# Reading a nanobody's interface with a RelE/ParE toxin

The starting design is a nanobody set against a helical face and neighbouring strand of its target, a type II toxin-antitoxin RelE/ParE family toxin from Bacteroidota.

Target sequence: MPVNVIYNKKFLKDLALLPSKQRIKVEKLVFQEIPAYEHLSEIKNLKKLQGYELYFRIRVGDYRIGLKIENQNLVFERILHRKDIYNLFP

Starting nanobody: QVQLAESGGGLVQPGGSLRLSCSASGGTFSGFYMGWYRQAPGKQRELVASIVTLSGPYTNYADSVKGRFTISRDNVEKRVYLEMNNLKPEDTAVYYCNAIGEDGEYWGQGTQVTVSS

Computed backbone of the complex, before any changes:
């Protein structure tokens, strides 16, 4: 069953501010690759955030994509530098 | 200041087609995300289709409209379109245009689509 993806407003604004090389990598991942997956296990570099049940991050170079996963819904919420993710996400 | 306006709604029989248009006016429009949302009476607003044009055009569709609806964008004319084919009574709703750019988020006033015999 395909993953149901949702892109929230903050995520889209974070995406627009990325340097272009990293932005292109993230765009391919979140708009093309992940929506085509049948299982969440196909997402590489996915880790659960310590202390939170439903929140995860995906590593893309120096950046982290913050997301919430609940009942096959995958909500892209933030893109933050690795230095900032634990302070600003969730 | 940017304002969005939808057009192309109306009454159509099941199986019919409509083409919605959304235009931007009143300032410099630089939206990198544009979407169509819809809201039926008593229901929450839901995403129908979206298009992102940052590094390249990427589209996304709700499962209920895949294969029937097509979103497209004309960056020169600053318009976004929703081509709706094989319409069903369940598609009856007010359809809203949404845009997100560097300056913020904008919504249109909505256009009614009614699919009924």
């Amino acid at each position: 069953m395909p993953v149901n993806v949702i892109y929230n407003k903050k995520f889209l604004k974070d995406l627009a501010l990325l340097p272009s090389k990293q932005r292109i990598k993230v765009e391919k991942l979140v708009f093309q690759e992940i929506p085509a997956y049948e299982h969440l296990s196909e997402i590489k570099n996915l880790k659960k955030l310590q202390g939170y049940e439903l929140y995860f991050r995906i590593r893309v170079g120096d950046y982290r994509i913050g997301l919430k996963i609940e009942n096959q819904n995958l909500v892209f919420e933030r893109i933050l530098h690795r230095k900032d993710i634990y302070n600003l996400f969730p | 200041q940017v304002q969005l306006a939808e057009s192309g709604g109306g009454l159509v029989q099941p199986g019919g087609s409509l083409r919605l248009s959304c235009s931007a006016s009143g300032g410099t429009f630089s939206g990198f995300y544009m979407g169509w949302y819809r809201q039926a009476p008593g229901k929450q607003r839901e995403l129908v289709a979206s298009i992102v044009t940052l590094s390249g055009p990427y589209t996304n569709y709700a499962d209920s409209v895949k294969g029937r609806f097509t979103i497209s964008r004309d960056n020169v004319e600053k318009r976004v379109y929703l081509e709706m084919n094989n319409l069903k009574p369940e598609d009856t709703a007010v359809y809203y245009c949404n845009a997100i750019g560097e300056d913020g988020e904008y919504w249109g006033q909505g256009t009614q689509v009614t699919v009924s015999s």

Numbering runs sequentially along each chain, without an antibody scheme. The binder's CDR1 rests on the target's Leu12, Lys13 and Ala16, CDR2 reaches Arg23, Glu27 and Phe31, and CDR3 meets Lys9. Every structure and binding outcome here is computed, not measured.

## Mutant 1

The binder's Phe32, in CDR1, packs against the target's Leu12, Lys13 and Ala16. What does isoleucine in its place do?

Prediction: Computed binding goes down, and no reliable pose emerges. The smaller, branched side chain may cover this patch less well.

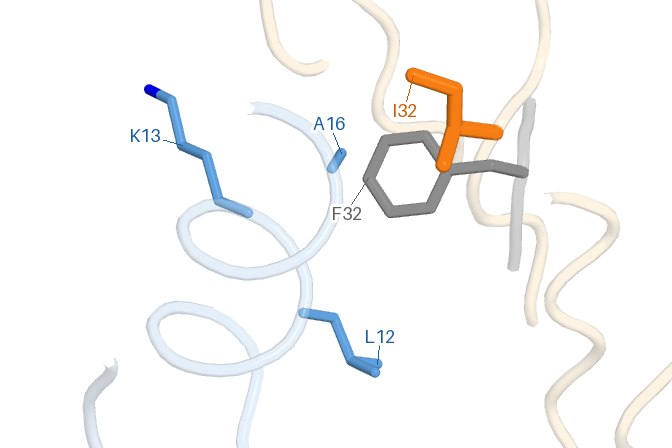
Isoleucine in place of Phe32 by Leu12, Lys13 and Ala16, with the old side chain gray, the new orange and target residues blue. In every panel, a dashed line is a polar contact in that particular model; the text counts only contacts that most of the models share.

## Mutant 2

The binder's Glu102, in CDR3, has no stable contact. What about leucine in its place?

Prediction: This is predicted to boost binding greatly, making it the running best. Leu102 touches the target's Leu17. Either that contact or shedding a charge beside a nonpolar surface could explain the gain.

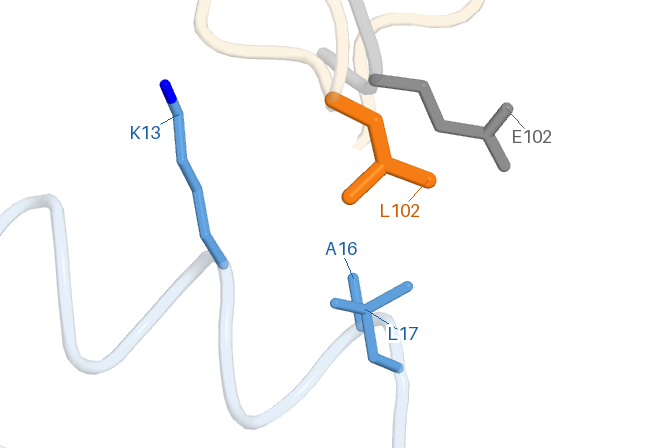
Leucine in place of Glu102, with the target's Lys13, Ala16 and Leu17.

## Mutant 3

The binder takes isoleucine in place of Val52 (CDR2), leucine in place of Ile100 and threonine in place of Gly101. The old residues touch the target's Phe31, Lys9 and, faintly, Lys13, respectively. What follows?

Prediction: Computed binding holds about level, so the running best stays. All three positions keep their partners, consistent with modest substitutions.

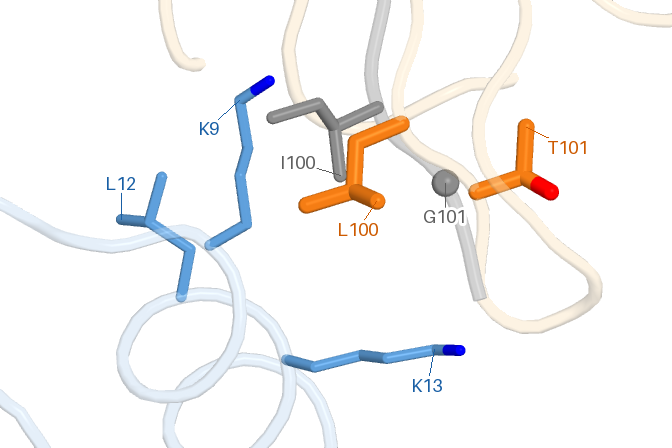
Leucine at 100 and threonine at 101, with the target's Lys9, Leu12 and Lys13.

## Mutant 4

Phe32 still covers the target's Leu12, Lys13 and Ala16. How does isoleucine in its place fare with Leu102 in the binder?

Prediction: Computed binding drops sharply. Ile32 only grazes the target's Leu12 and Ala16, and Leu102 leaves the target's Leu17. Isoleucine seems too short here.

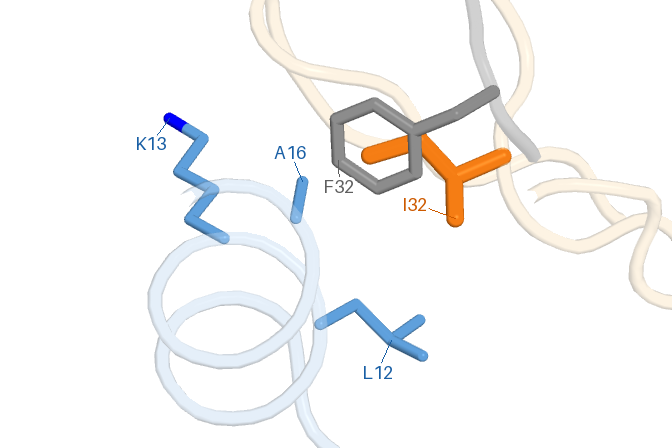
Isoleucine in place of Phe32, with the target's Leu12, Lys13 and Ala16.

## Mutant 5

Consider glycine in place of the binder's Phe32, asparagine in place of Ser55, arginine in place of Ile100 and alanine in place of Gly101. Ser55 hydrogen-bonds to the target's Arg23 and Glu27, while the others line the Lys9–Ala16 stretch. What happens?

Prediction: The set is predicted to diminish binding severely, leaving no dependable pose. Lost packing and a positive charge near the target's lysines are plausible causes.

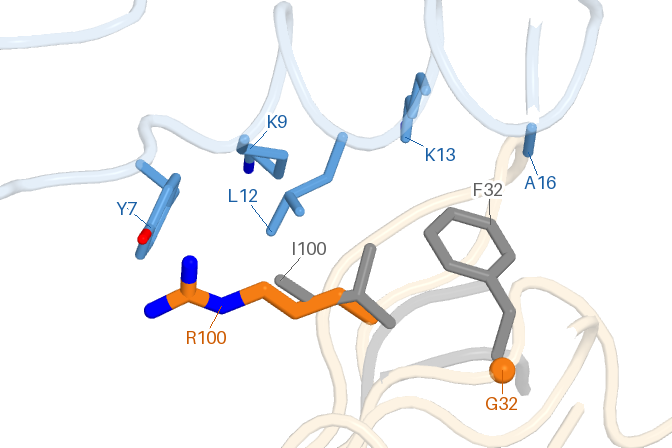
Arginine at 100 and glycine at 32, overlaid on the earlier pose by the target's Lys9, Leu12, Lys13 and Ala16.

## Mutant 6

The binder gets aspartate in place of Phe32, histidine in place of Tyr33, glutamine in place of Ile100 and valine in place of Gly104. The first three pack along the target's Lys9–Ala16 stretch, and Gly104 skims Lys13. What results?

Prediction: Computed binding falls steeply, with no convincing pose. Polar groups probably suit this nonpolar patch poorly, though no mutation is isolated.

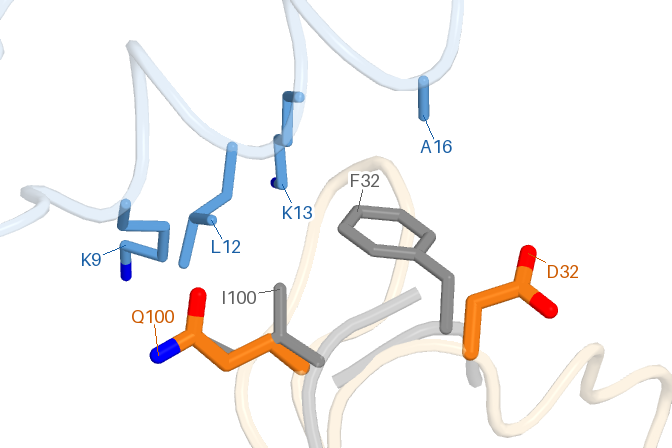
Aspartate at 32 and glutamine at 100, overlaid on the earlier pose by the target's Lys9, Leu12, Lys13 and Ala16.

## Mutant 7

Take valine in place of the binder's Pro57, leucine in place of Ile100 and aspartate in place of Glu105. Pro57 lacks a steady partner, the other two touch the target's Lys9, and Glu105 forms a salt bridge with it. How does binding respond?

Prediction: Computed binding goes up, and all three mutations carry forward. Leu100 spans the target's Lys9, Leu12 and Lys13, Asp105 keeps the salt bridge, and Val57 stays clear. Broader packing may help, but the credit cannot be divided.

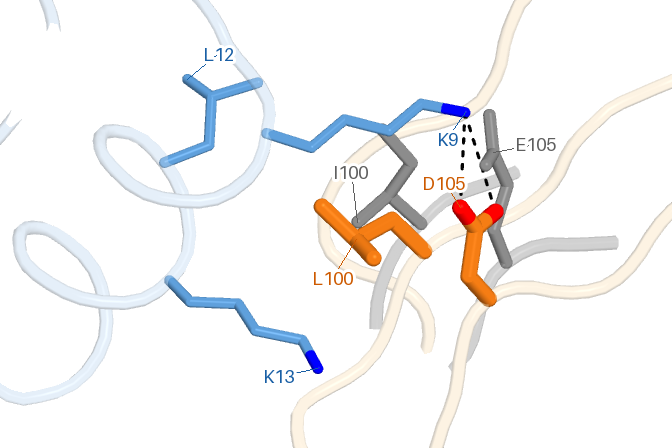
Leucine at 100 and aspartate at 105, with the target's Lys9, Leu12 and Lys13.

## Mutant 8

The binder receives leucine in place of Gly56, proline in place of Tyr58, serine in place of Asn98 and asparagine in place of Leu102. Gly56's backbone and Tyr58 hydrogen-bond to the target's Glu27, Asn98 bonds to Lys9, and Leu102 touches Leu17. What is expected?

Prediction: A large loss in computed binding, and no trustworthy pose. Proline cannot supply tyrosine's hydroxyl or ring, and may distort CDR2.

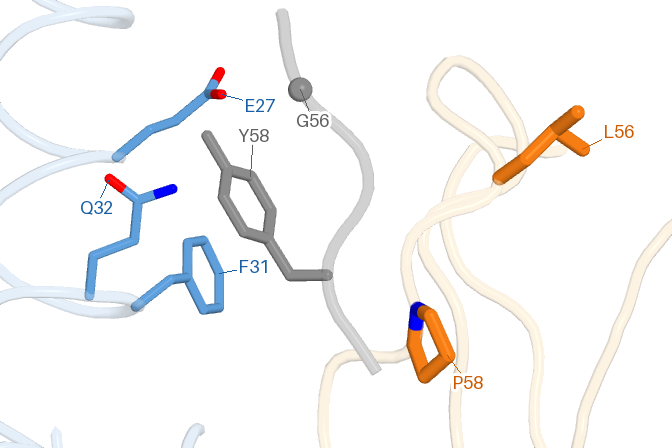
Proline at 58 and leucine at 56, overlaid on the earlier pose by the target's Glu27, Phe31 and Gln32.

## Mutant 9

The binder's Ser30, in CDR1, has no lasting contact. What does aspartate in its place do?

Prediction: Computed binding is essentially unchanged, and the mutation is not kept. Asp30 also stays off the target, which likely explains the indifference.

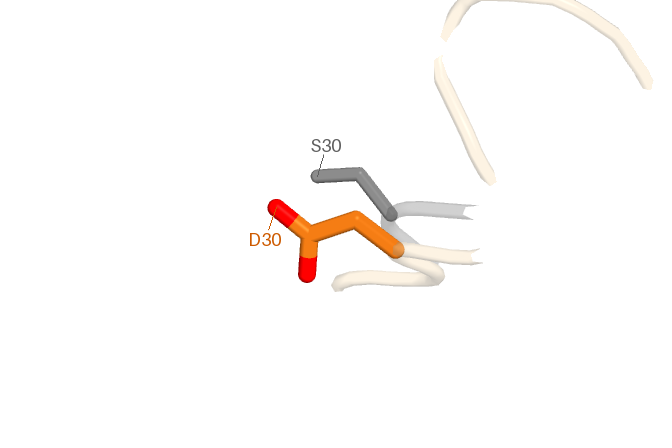
Aspartate in place of Ser30, with no target residue near enough to draw.

## Mutant 10

Now the binder has isoleucine in place of Ser30, proline in place of Val57, glutamate in place of Leu102 and glutamate in place of Asp105. Of the old residues, only Leu102 and Asp105 engage the target, at Leu17 and Lys9. Which way does binding move?

Prediction: The combination is predicted to diminish binding. Glu105 retains the salt bridge, but Glu102 finds no partner. Its restored charge is a suspect, given Mutant 2.

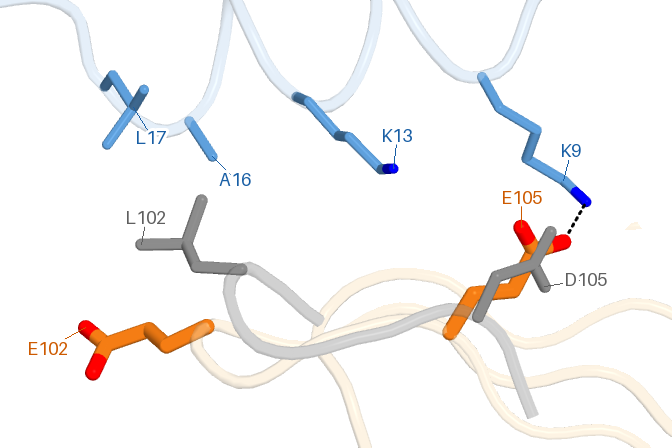
Glutamates at 105 and 102, with the target's Lys9, Lys13, Ala16 and Leu17.

## Mutant 11

Try isoleucine in place of the binder's Phe32, alanine in place of Tyr33, isoleucine in place of Val52 and threonine in place of Gly101. Both aromatics touch the target's Leu12, Val52 touches Phe31, and Gly101 brushes Lys13. What comes of it?

Prediction: These mutations are predicted to boost binding, giving a new running best. Ile32 now packs against the target's Leu12, Lys13 and Ala16, Ile52 spans Leu12 and Phe31, and Ala33 hardly reaches Leu12. Removing the tyrosine may let both isoleucines settle closer, although no mutant tests that alone.

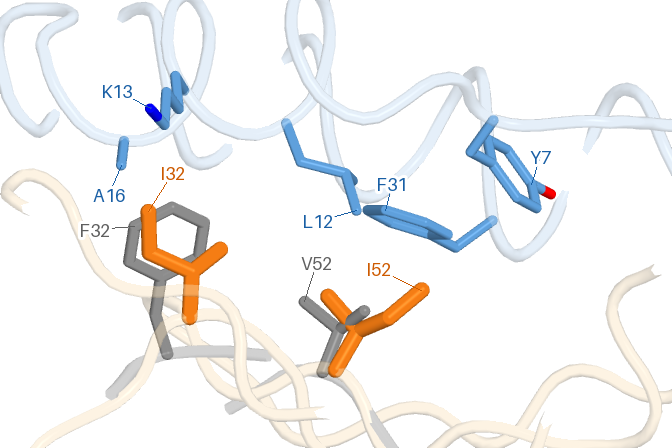
Isoleucines at 32 and 52, with the target's Tyr7, Leu12, Lys13, Ala16 and Phe31.

## Mutant 12

The binder takes histidine in place of Ser55, phenylalanine in place of Asn98, lysine in place of Leu100 and asparagine in place of Asp105. Ser55 bonds to the target's Arg23 and Glu27, and the rest surround Lys9. What follows?

Prediction: Computed binding plunges, and the pose becomes uncertain. The target's Lys9 probably loses its polar partners while gaining a like-charged neighbour.

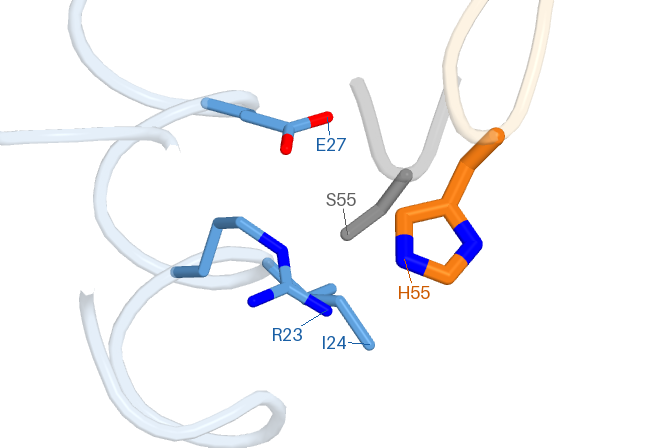
Histidine in place of Ser55, overlaid on the earlier pose by the target's Arg23, Ile24 and Glu27.

## Mutant 13

The binder's Asp105 pairs with the target's Lys9. What about tyrosine in its place?

Prediction: This is predicted to diminish binding greatly. The pose shifts, with Tyr105 touching the target's Ile6 and bonding to Tyr7's backbone. These contacts apparently cannot replace the salt bridge.

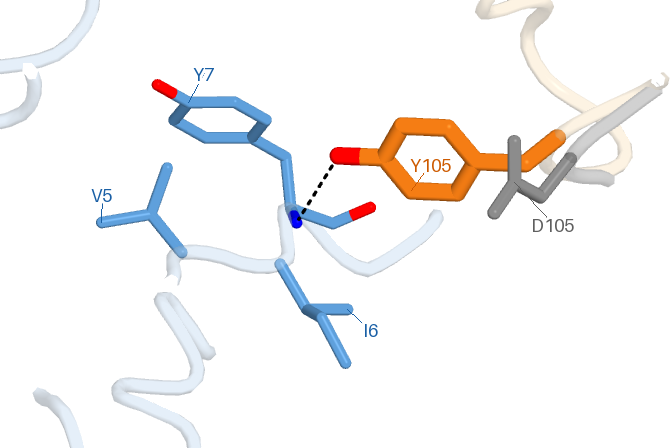
Tyrosine in place of Asp105 by the target's Val5, Ile6 and Tyr7, with the old binder overlaid on the new pose.

## Mutant 14

Consider tryptophan in place of the binder's Ile52, arginine in place of Leu54 and glutamine in place of Asn98. Ile52 touches the target's Leu12 and Phe31, Leu54 meets Leu15, Ala16, Glu27 and Phe31, and Asn98 bonds to Lys9. What happens?

Prediction: Computed binding goes far down, without a credible pose. Bulk and charge may both disrupt this largely nonpolar region.

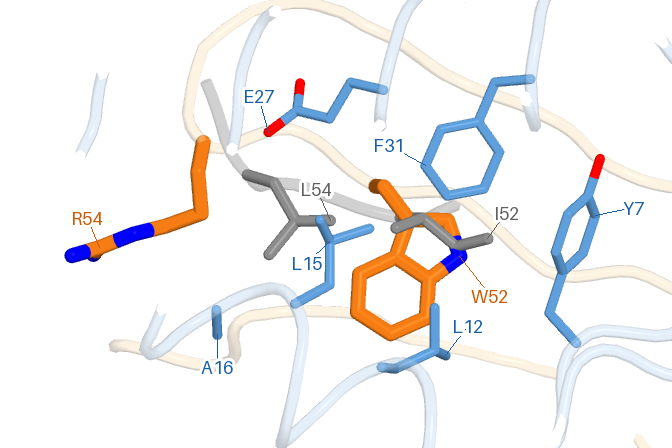
Arginine at 54 and tryptophan at 52, overlaid on the earlier pose by the target's Leu12, Leu15, Ala16, Glu27 and Phe31.

## Mutant 15

The binder gets isoleucine in place of Thr28, aspartate in place of Ser30, proline in place of Gly31 and leucine in place of Thr53. None of the old residues steadily touches the target. What results?

Prediction: Computed binding stays much the same, and nothing carries forward. The replacements also remain outside the interface, so their chemistry seems to matter little.

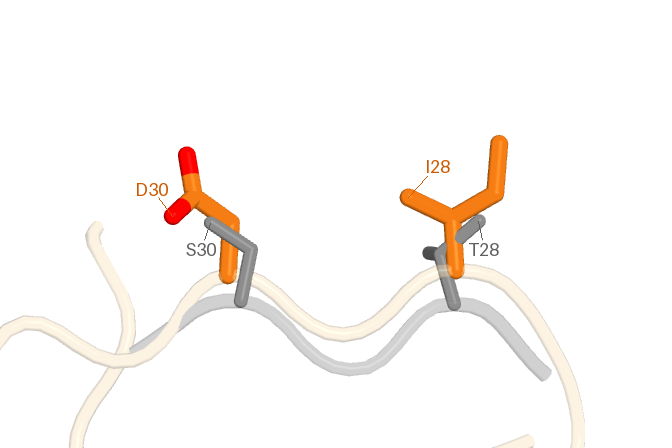
Isoleucine at 28 and aspartate at 30, with no target residue near enough to draw.

## Mutant 16

The binder's Leu102 rests on the target's Leu17. What does serine in its place do?

Prediction: Computed binding barely moves, and the running best keeps leucine. Ser102 merely grazes the target's Lys13. Mutant 2's gain may therefore owe more to removing glutamate than to adding leucine.

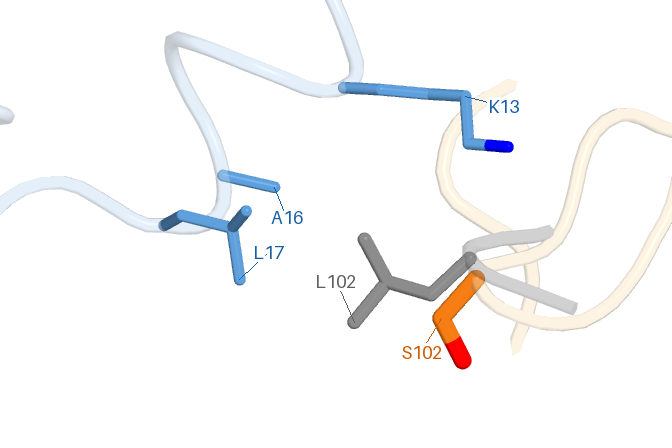
Serine in place of Leu102, with the target's Lys13, Ala16 and Leu17.

## Mutant 17

The binder's Asp105 still forms its salt bridge with the target's Lys9. How does glutamine in its place fare?

Prediction: Computed binding falls heavily, with no reliable pose. Glutamine resembles the tolerated glutamate but is neutral, suggesting that the negative charge matters.

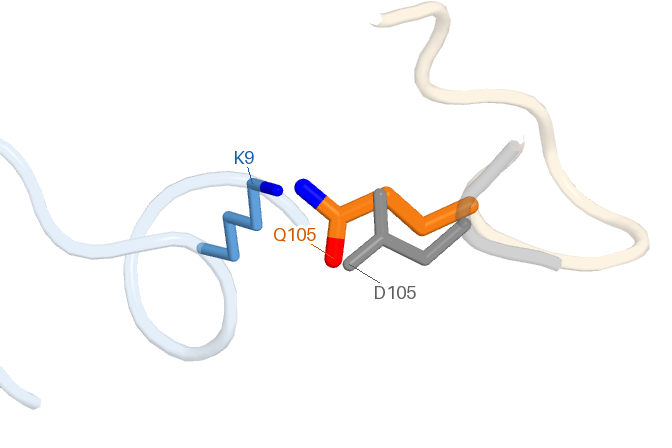
Glutamine in place of Asp105, overlaid on the earlier pose by the target's Lys9.

## What the target wants

Mutant 11 is the overall best, with a confidently modelled interface and far better predicted binding than the start.

Final nanobody: QVQLAESGGGLVQPGGSLRLSCSASGGTFSGIAMGWYRQAPGKQRELVASIITLSGVYTNYADSVKGRFTISRDNVEKRVYLEMNNLKPEDTAVYYCNALTLDGDYWGQGTQVTVSS

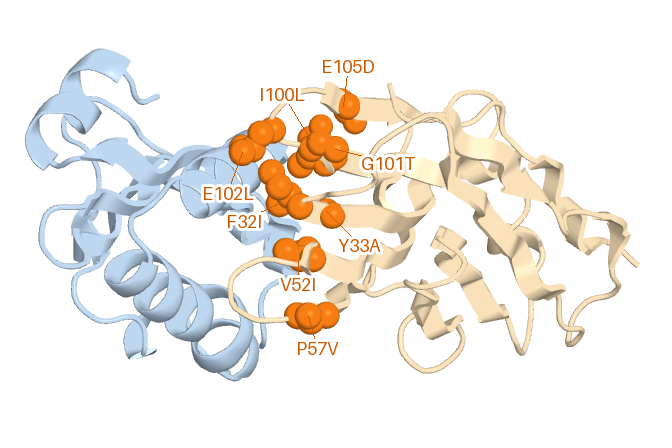
The final complex, with the target pale blue, the binder pale orange and side chains that differ from the start as orange spheres.

The predictions favor an acidic residue at binder position 105 facing the target's Lys9, supported by Asn98. They favor nonpolar side chains at binder positions 32, 52, 54 and 100 over the target's Leu12, Leu15, Ala16 and Phe31. Isoleucine at 32 fares well only alongside other changes. The binder's Ser55, Gly56 and Tyr58 hold hydrogen bonds to the target's Glu27.

Binder position 102 accepts leucine or serine, while 28, 30, 31 and 53 look permissive. The predictions argue against glutamate at 102, a neutral residue at 105 and, judging only from combined mutations, charged or polar groups at 32, 54 and 100.